# An antibody Fv against an acetyltransferase

Target acetyltransferase, whose residues carry no prefix: MRNINKQRVANINPLWSMYRHVNRFKVLKQTIVIEICRYLPSLKLKRWMYRHLLKMTVGEHTAFAYKVVPDIMYPEYIYIGHNSIVGYNTVLLTHEFLVDEFRTGKICIGNNTMIGANVTILPGVTIGSNVKVGAGCIVTKDIPNNALAYGNPLQIVRQRDK

Starting Fv, with heavy (H:) and light (L:) chains each numbered sequentially: VH: QVQLQQSGAELMKPGASVKISCKATGYTFPGYQMAWVKQRPGHGLEWIGEIWPPAGVANYNEKFKGKATFTADTSSNTAYMQLSSLTSEDSAVYYCARISSYGGALAYWGQGTTLTVSS VL: DIQMTQTTSSLSASLGDRVTISCRASQDINDNLNWYQQKPDGTVKLLIYYANKLQSGVPSRFSGSGSGTDYSLTISNLEQEDIATYFCQQDWSTPYTFGGGTKLEIK

This is the structural model for those sequences.
């Protein structure tokens, strides 16, 4: 299961009280940084901005492709190891607003892991090292080391790769 | 050069708690889980669980849930395992070990910490 | 839980011999099998990962083979420093279980 923190909310969905959970100026700053980084051609500058302006933990040589969307509320809950790739238009969520519940969770991604294009990673999942996540997946549960993950619903296989 | 230096041997009474440290040198986070392994004579090696040190996220073997608690201090590159409510069955050598870059294999091991719980 | 079985608990061999240590998993582990060496002083070292890949710094006389549920560690040209206990471990499914170990002695 996903490693998430839950807070129940009565009557009115928690999006209407969003700024009880996070400072509005923090969200504004982070949104601006994310929008700039989406189109930034420099992998080195993008990694620097994610680490220092969004407080993400990102290992050496990890690269983010075009249009990647880190979480606007809690990007600091994102941890990625060394030499990994986050593909085009992939979304990394560390919070969820449900009608009656607010959820947060950390994302951990290991080393030498390739996240394909248009992947959505939900809060509270861990993705190991040497993993390949196929394009278009919604990652709803942990993915072990050396795995191949693909499809919706998510399918996980671990087999010898050439 | 990756080195894992564990704290020294412990002699404890039943019911007490103990905290074993594992100081890492020669690498930095992120992306490297730290595992803990128990070795008792006659029982072989048991994987206790692992921690993602920067994130503080731990994954425990169900057998050790409630017994072991993992923490890490990224400023000192030190992982900790606390064992609670000690019994004679907790007498063992405990190892910390760092995963490899390419998976769950335990590439580098500490020297081991002997825990003796007096009966 | 996946059970890892090393049926041979102790083995004696002469210097220069070729030695094979077997390990069996209770289910298919898809080559997610590691081999470790524990010296008599307690020092543990990774030898082989992912069934057949040699860890950096390990002599080439060590090799791994097998697939599915049946795996082997082979030591060619046995040397005095190879006196140790050898453990297999699966890292396919948590908890990551170890075999019971095979103690190797040299005559």
């Amino acid at each position: 299961m996903r490693n998430i923190n839950k807070q129940r909310v009565a009557n009115i969905n928690p999006l209407w009280s969003m700024y009880r959970h996070v400072n509005r100026f923090k969200v504004l700053k982070q949104t601006i940084v994310i929008e700039i980084c989406r189109y930034l051609p420099s992998l080195k500058l993008k990694r620097w901005m994610y680490r220092h302006l969004l407080k993400m933990t990102v290992g050496e040589h990890t690269a983010f492709a075009y249009k990647v969307v880190p979480d606007i509320m809690y990007p600091e809950y994102i941890y990625i190891g060394h030499n990994s790739i986050v593909g085009y238009n992939t979304v990394l969520l560390t919070h969820e607003f449900l009608v009656d519940e607010f959820r947060t969770g950390k994302i951990c991604i290991g080393n030498n892991t390739m996240i394909g294009a248009n992947v959505t990673i939900l809060p509270g999942v861990t993705i190991g090292s040497n993993v390949k996540v196929g394009a278009g997946c919604i990652v709803t549960k942990d993915i072990p080391n050396n795995a191949l993950a693909y499809g919706n619903p998510l399918q996980i296989v671990r087999q010898r790769d050439k | 050069q990756v080195q894992l230096q564990q704290s020294g041997a412990e002699l404890m009474k039943p019911g007490a708690s103990v905290k074993i440290s594992c100081k890492a040198t020669g690498y930095t986070f992120p992306g490297y889980q730290m595992a803990w392994v128990k070795q008792r004579p006659g029982h072989g090696l048991e994987w206790i669980g692992e921690i993602w040190p920067p994130a503080g996220v731990a994954n425990y073997n169900e057998k050790f849930k409630g017994k072991a608690t993992f923490t890490a201090d990224t400023s000192s590159n030190t992982a900790y395992m606390q064992l609670s409510s000690l019994t004679s069955e907790d007498s063992a050598v405990y190892y910390c070990a760092r995963i490899s870059s390419y998976g769950g294999a335990l590439a580098y091991w500490g020297q081991g910490t002997t825990l003796t719980v007096s009966s | 839980d996946i059970q890892m079985t090393q049926t041979t608990s102790s083995l004696s061999a002469s210097l220069g011999d070729r030695v094979t240590i077997s390990c069996r998993a209770s289910q298919d582990i898809n080559d997610n099998l590691n081999w470790y060496q524990q010296k008599p002083d307690g020092t543990v070292k990774l030898l082989i990962y992912y069934a057949n890949k040699l860890q950096s710094g390990v002599p080439s006389r060590f090799s791994g083979s097998g697939s599915g549920t049946d795996y082997s560690l082979t030591i060619s040209n046995l040397e005095q420093e190879d006196i140790a206990t050898y453990f297999c471990q699966q890292d396919w499914s948590t908890p990551y279980t170890f075999g019971g170990g095979t103690k190797l002695e040299i005559k």

All structures and binding changes here were predicted by computation, not measured.

## The loops around Asn111 and Arg158

The first variant combined H:P30V, H:Y102P and L:N30D. H:Pro30 had rested on Thr57 and Gly59 and made a backbone hydrogen bond to His82, H:Tyr102 had packed against Asn112, and L:Asn30 had lain against Arg158, bonding to its backbone. Relative to the starting design, the predicted interaction was much weaker. The variant could not be placed reliably, and no single edit could be blamed.

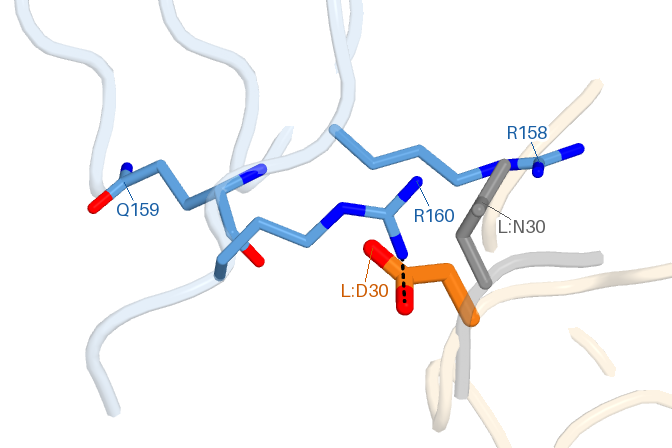
L:N30D near Arg158, Gln159 and Arg160, with the old side chain gray, the new one orange and target residues blue. The close-ups each come from a single predicted structure, whose polar contacts are dashed; some don't hold up in repeat predictions, and the text doesn't count them.

H:G31E was built from the starting design, where this CDR-H1 glycine made a backbone hydrogen bond to Asn111. It was predicted to be a far weaker binder. Its placement was uncertain, but in this orientation a carboxylate may have been crowded, or repelled by nearby Glu60.

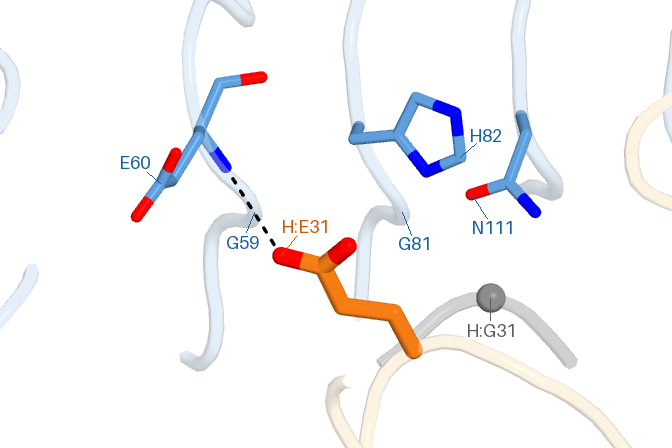
H:G31E near Glu60, His82 and Asn111.

H:G104T replaced a CDR-H3 glycine that grazed Asn145 and Asn146. The modelled binder stuck much less tightly. No dependable pose emerged; a branched side chain may have strained the loop in this setting.

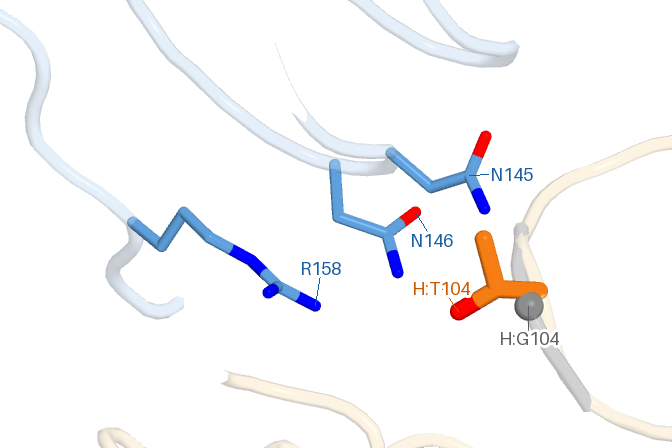
H:G104T, laid onto the earlier pose, near Asn145, Asn146 and Arg158.

L:D91W altered a CDR-L3 aspartate whose backbone bonded to Arg158. The change seemed to hurt predicted binding badly. No binding mode could be trusted, and the indole was possibly too large for the site.

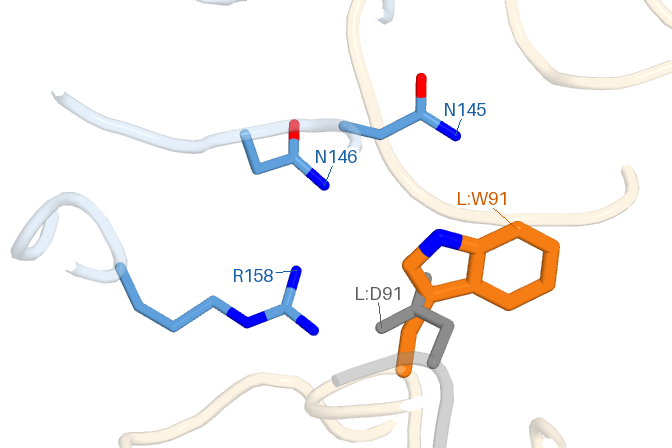
L:D91W near Asn145, Asn146 and Arg158.

H:S101D replaced a CDR-H3 serine with a backbone hydrogen bond to Asn112. It was expected to lower affinity, and the starting design remained the current lead. The bond survived, so the contacts did not explain the loss.

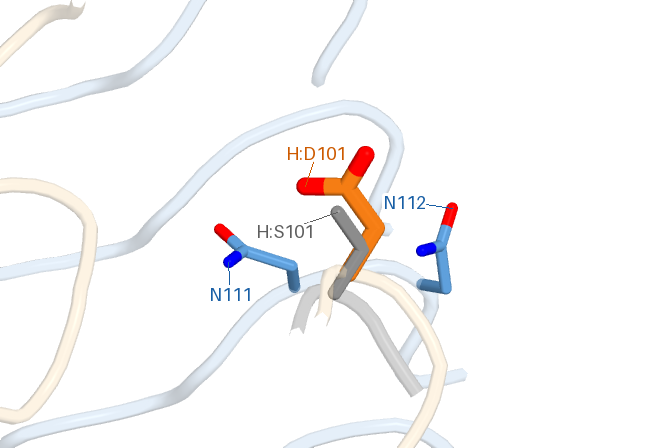
H:S101D beside Asn111 and Asn112.

## The surface from Tyr79 to Lys162

The next variant joined H:P54G, H:S101A and H:G104T. H:Pro54, in CDR-H2, had packed against Tyr79, H:Ser101 had bonded to Asn112, and H:Gly104 had skimmed Asn145 and Asn146. Together, the edits made the predicted interaction stronger, and all three passed into the current lead.

The binder shifted on the target. H:Gly54 made a backbone hydrogen bond to Tyr79, H:Ala101 packed against His82, and H:Thr104 brushed Ser129 and Asn145. New backbone bonds linked H:Gly31 to His82, H:Ser100 to Asn111 and H:Tyr102 to Asn112, while L:Asn30 lost its packing on Arg158 and L:Asn32 its bond to Asn146. Closer backbone pairing plausibly outweighed those losses. H:G104T had failed alone, so its effect evidently depended on the accompanying edits.

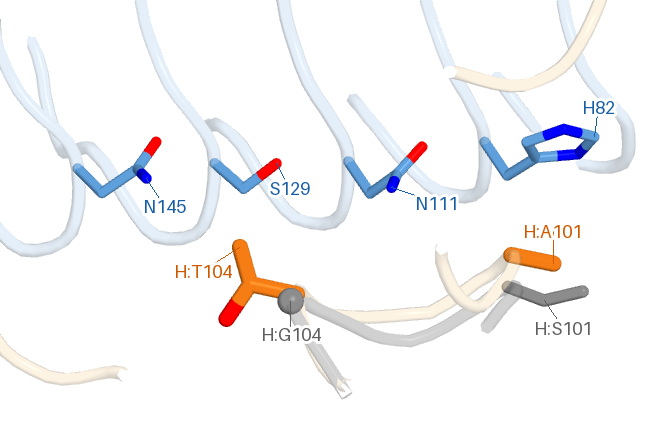
H:S101A and H:G104T near His82, Asn111, Ser129 and Asn145, with the earlier binder laid onto the new pose.

L:N30I, L:S93R and L:Y96H came next. L:Asn30 had only grazed Gln159 through Lys162, while L:Ser93 had hydrogen-bonded to Arg158 and L:Tyr96 to Asn145. The variant was predicted to be neither stronger nor weaker than the current lead, and was not kept. L:Ile30 packed against Arg160 and Lys162, L:Arg93 lay against the like-charged Arg158, and L:His96 hardly reached Asn145. Added packing may have offset the repulsion and lost bonds.

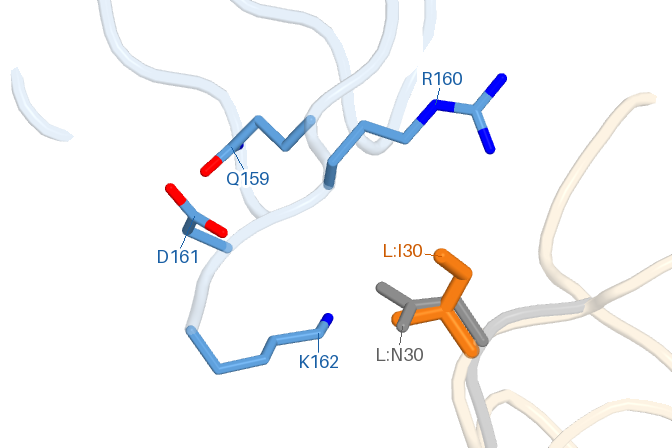
L:N30I beside Gln159, Arg160, Asp161 and Lys162.

Another variant carried H:Q33L, H:A101S and L:S93N. H:Gln33 had lightly touched Asn111 and Ser129, H:Ala101 had leaned on His82, and L:Ser93 had bonded to Arg158. The modelled binder held on far less tightly. Without a reliable pose, the cost of restoring serine could not be separated from the other edits.

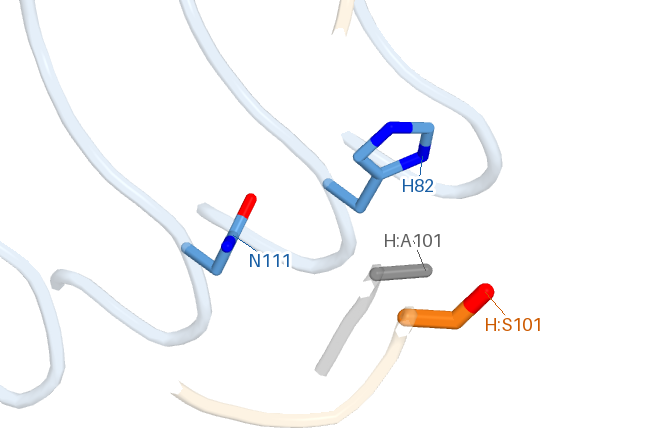
H:A101S, laid onto the earlier pose, near His82 and Asn111.

H:A55G, H:A101Y and L:S93D were tried together. H:Ala55 had packed against Tyr79 and bonded through its backbone to Lys106; H:Ala101 had met His82, and L:Ser93 had met Arg158. The changes seemed to hurt greatly in the prediction.

H:Tyr101 hydrogen-bonded to His61, packed against His61, His82 and Asn83, and made a backbone bond to Asn112, while L:Asp93 formed a salt bridge with Arg158. However, H:Gly55 kept only the Lys106 bond, and H:Ser100 and H:Gly103 lost their backbone bonds to Asn111. The bulky ring may have displaced CDR-H3, costing more than the new contacts returned.

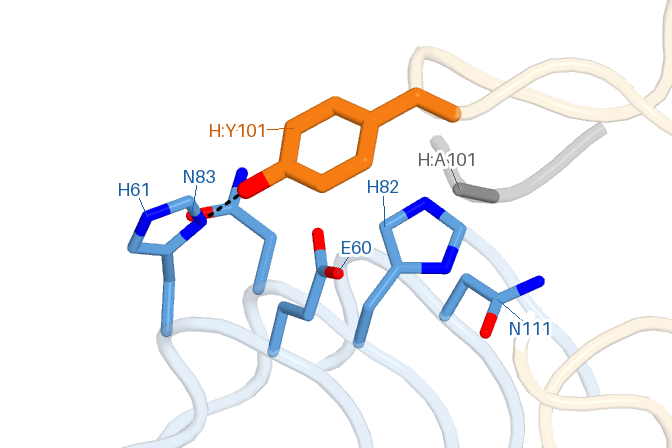
H:A101Y among Glu60, His61, His82, Asn83 and Asn111.

## The edges and backbone contacts

H:P30E replaced a proline that now only grazed Thr57. It was expected to lower affinity. The glutamate touched Thr57 just as lightly and found no charged partner, so the loss of proline's rigidity may have been the cost.

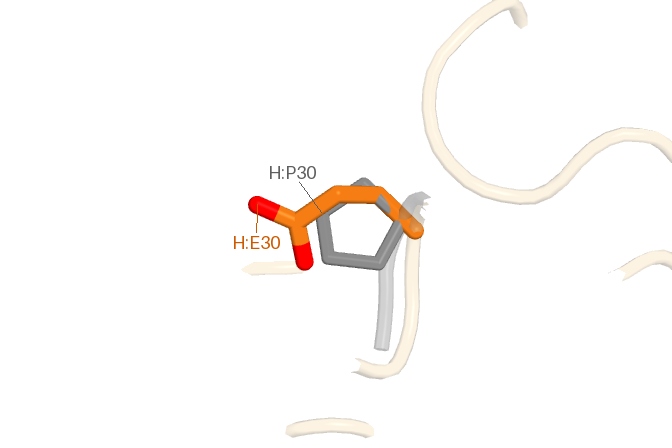
H:P30E, with no target residue close enough to be drawn.

H:G54Y, H:A55P and H:S100Q altered residues with backbone bonds to Tyr79, Lys106 and Asn111, respectively; H:Ala55 had also packed against Tyr79. Relative to the current lead, the computed interaction was much weaker. The pose was unresolved. Proline lacks an amide hydrogen and tyrosine is far larger than glycine, so either could have disturbed the CDR-H2 turn.

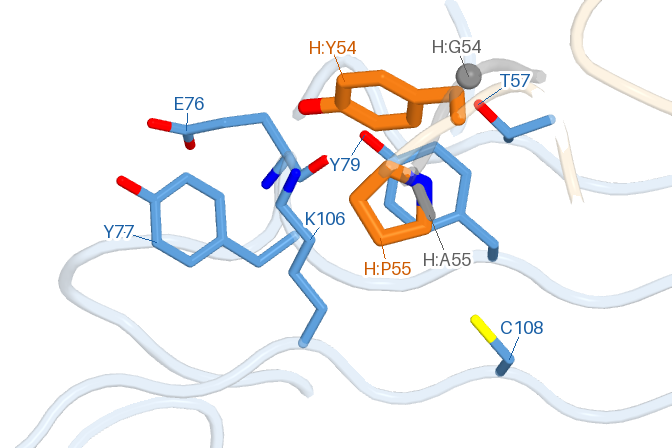
H:G54Y and H:A55P, laid onto the earlier pose, near Tyr79, Lys106 and Cys108.

The H:Y102N variant changed a residue whose backbone bonded to Asn112. It was predicted to be a much weaker binder, with no credible placement. A backbone bond did not explain this sensitivity, though the ring may have supported the shape of CDR-H3.

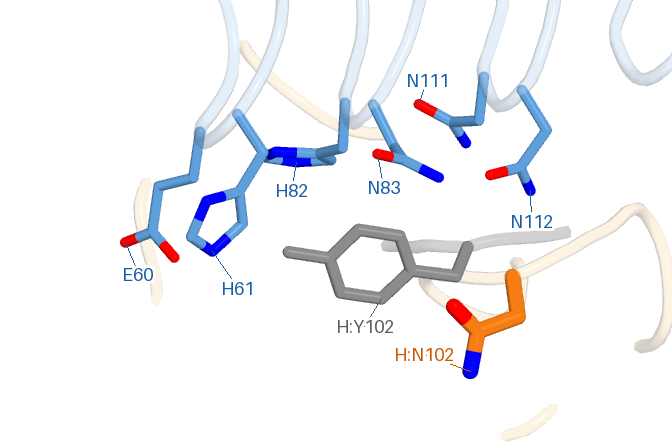
H:Y102N near His61, His82, Asn111 and Asn112.

L:D91Q replaced an aspartate whose backbone now bonded to Asn146. In the model, the binder stuck much less tightly. L:Gln91 merely brushed Asn146, L:Trp92 lost its backbone bond there, and both H:Gly31 and H:Ala101 lost their contacts with His82. Such distant effects suggested that the aspartate helped position both chains, consistent with the earlier result for tryptophan.

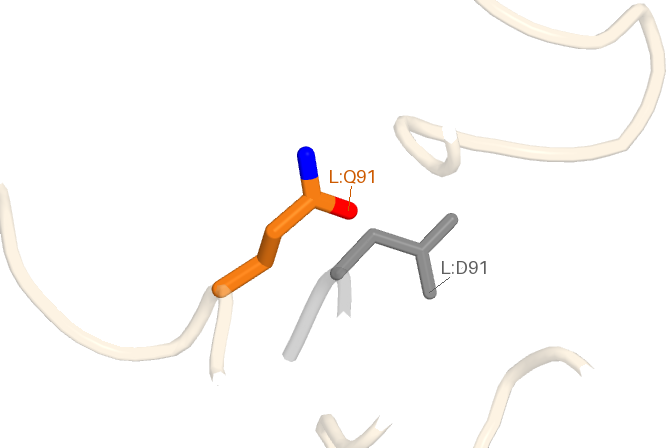
L:D91Q, with no target residue close enough to be drawn.

## The heavy-chain loops and the light-chain rim

H:G31E was then made in the current lead, where the glycine's backbone bonded to His82. The change seemed to help predicted binding and was carried forward. H:Glu31 kept that bond and formed salt bridges with Arg47 and Arg51 on a target helix. The same edit had been very costly in the starting design, so the shifted pose had probably brought these complementary charges within reach.

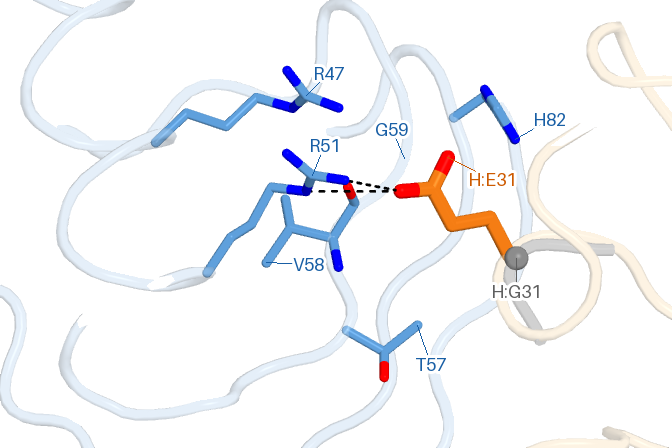
H:G31E with Arg47, Arg51 and His82.

H:G103L, L:N30T and L:S93G followed. H:Gly103 had made a backbone bond to Asn111, L:Asn30 had packed against Asp161, and L:Ser93 by now only skimmed Arg158. The edits were expected to lower affinity. H:Leu103 kept the bond but added no packing, while L:Thr30 and L:Gly93 made only glancing contact with Asp161 and Arg158. Lost packing or altered loop flexibility could have been responsible.

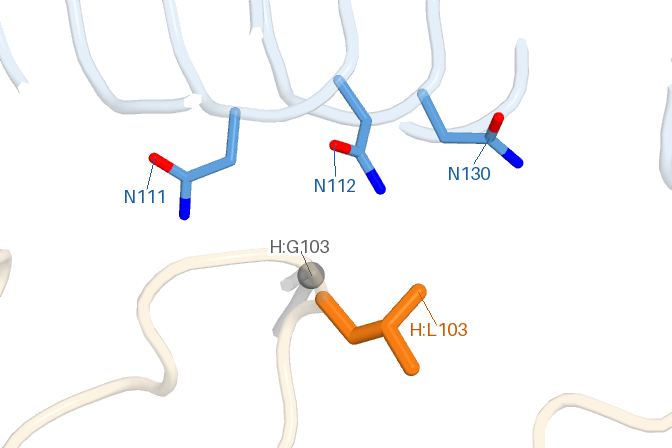
H:G103L near Asn111, Asn112 and Asn130.

H:G54F, H:V57L and L:D28E changed the glycine bonded to Tyr79, a valine resting on Cys108, and an aspartate grazing Arg160. Relative to the current lead, the predicted interaction was far weaker. The variant could not be positioned with confidence. As with H:G54Y, an aromatic ring may have crowded the turn, although neither edit was tested alone.

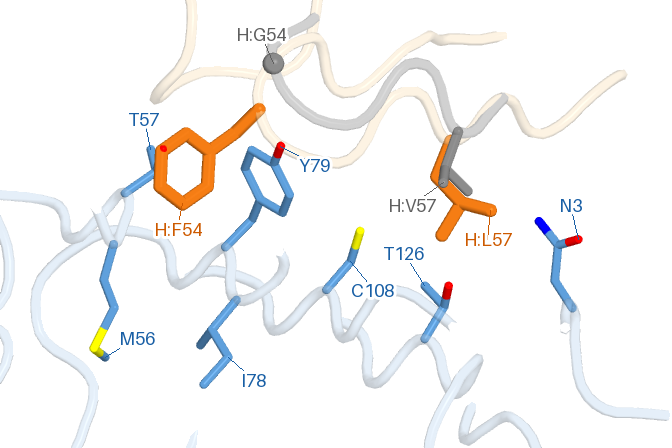
H:G54F and H:V57L, laid onto the earlier pose, near Thr57, Tyr79, Cys108 and Thr126.

H:A55S was built from the current lead, whose alanine packed against Tyr79 and made a backbone bond to Lys106. It was predicted to be the weaker binder. Both contacts persisted, so the reason was unclear, but an unpaired hydroxyl may have suited the ring less well than a methyl group.

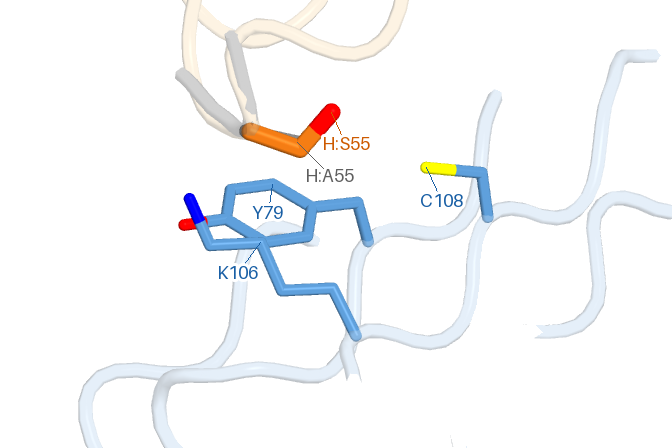
H:A55S beside Tyr79, Lys106 and Cys108.

## What the target wants from a binder

The best design carried H:G31E, H:P54G, H:S101A and H:G104T. It had a confidently modelled interface and was predicted to bind far better than the start.

Final sequence: VH: QVQLQQSGAELMKPGASVKISCKATGYTFPEYQMAWVKQRPGHGLEWIGEIWPGAGVANYNEKFKGKATFTADTSSNTAYMQLSSLTSEDSAVYYCARISAYGTALAYWGQGTTLTVSS VL: DIQMTQTTSSLSASLGDRVTISCRASQDINDNLNWYQQKPDGTVKLLIYYANKLQSGVPSRFSGSGSGTDYSLTISNLEQEDIATYFCQQDWSTPYTFGGGTKLEIK

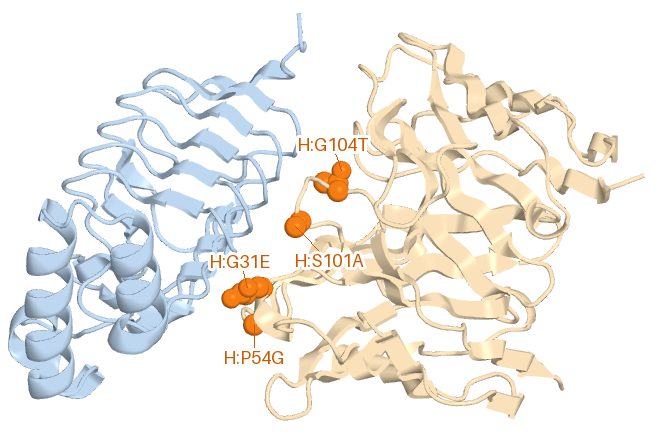
The final complex, with the target pale blue, the binder pale orange and side chains that differ from the start as orange spheres.

The predictions favored small residues that let the binder's backbone approach the target: H:Gly54 and H:Ala55 at Tyr79 and Lys106, H:Ala101 at His82, and H:Ser100 and H:Gly103 at Asn111. In that pose, they favored an acidic side chain at H:31 to meet Arg47 and Arg51, and keeping H:Pro30, H:Tyr102 and L:Asp91.

Aromatic and nonpolar side chains supplied the surrounding packing, with H:Tyr32 on His82, H:Trp52 on Cys108 and Thr126, H:Val57 on Cys108, and L:Trp92 on Asn146 and Arg158. L:Tyr50 and L:Tyr96 added hydrogen bonds to Asp161 and Asn145.

The predictions disfavored a hydroxyl at H:55, charges without a partner and, less certainly, bulky replacements at H:54, H:101 and H:103. New side-chain contacts did not compensate when the backbone bonds to Asn111 were lost, and an edit's value depended on the pose in which it was made.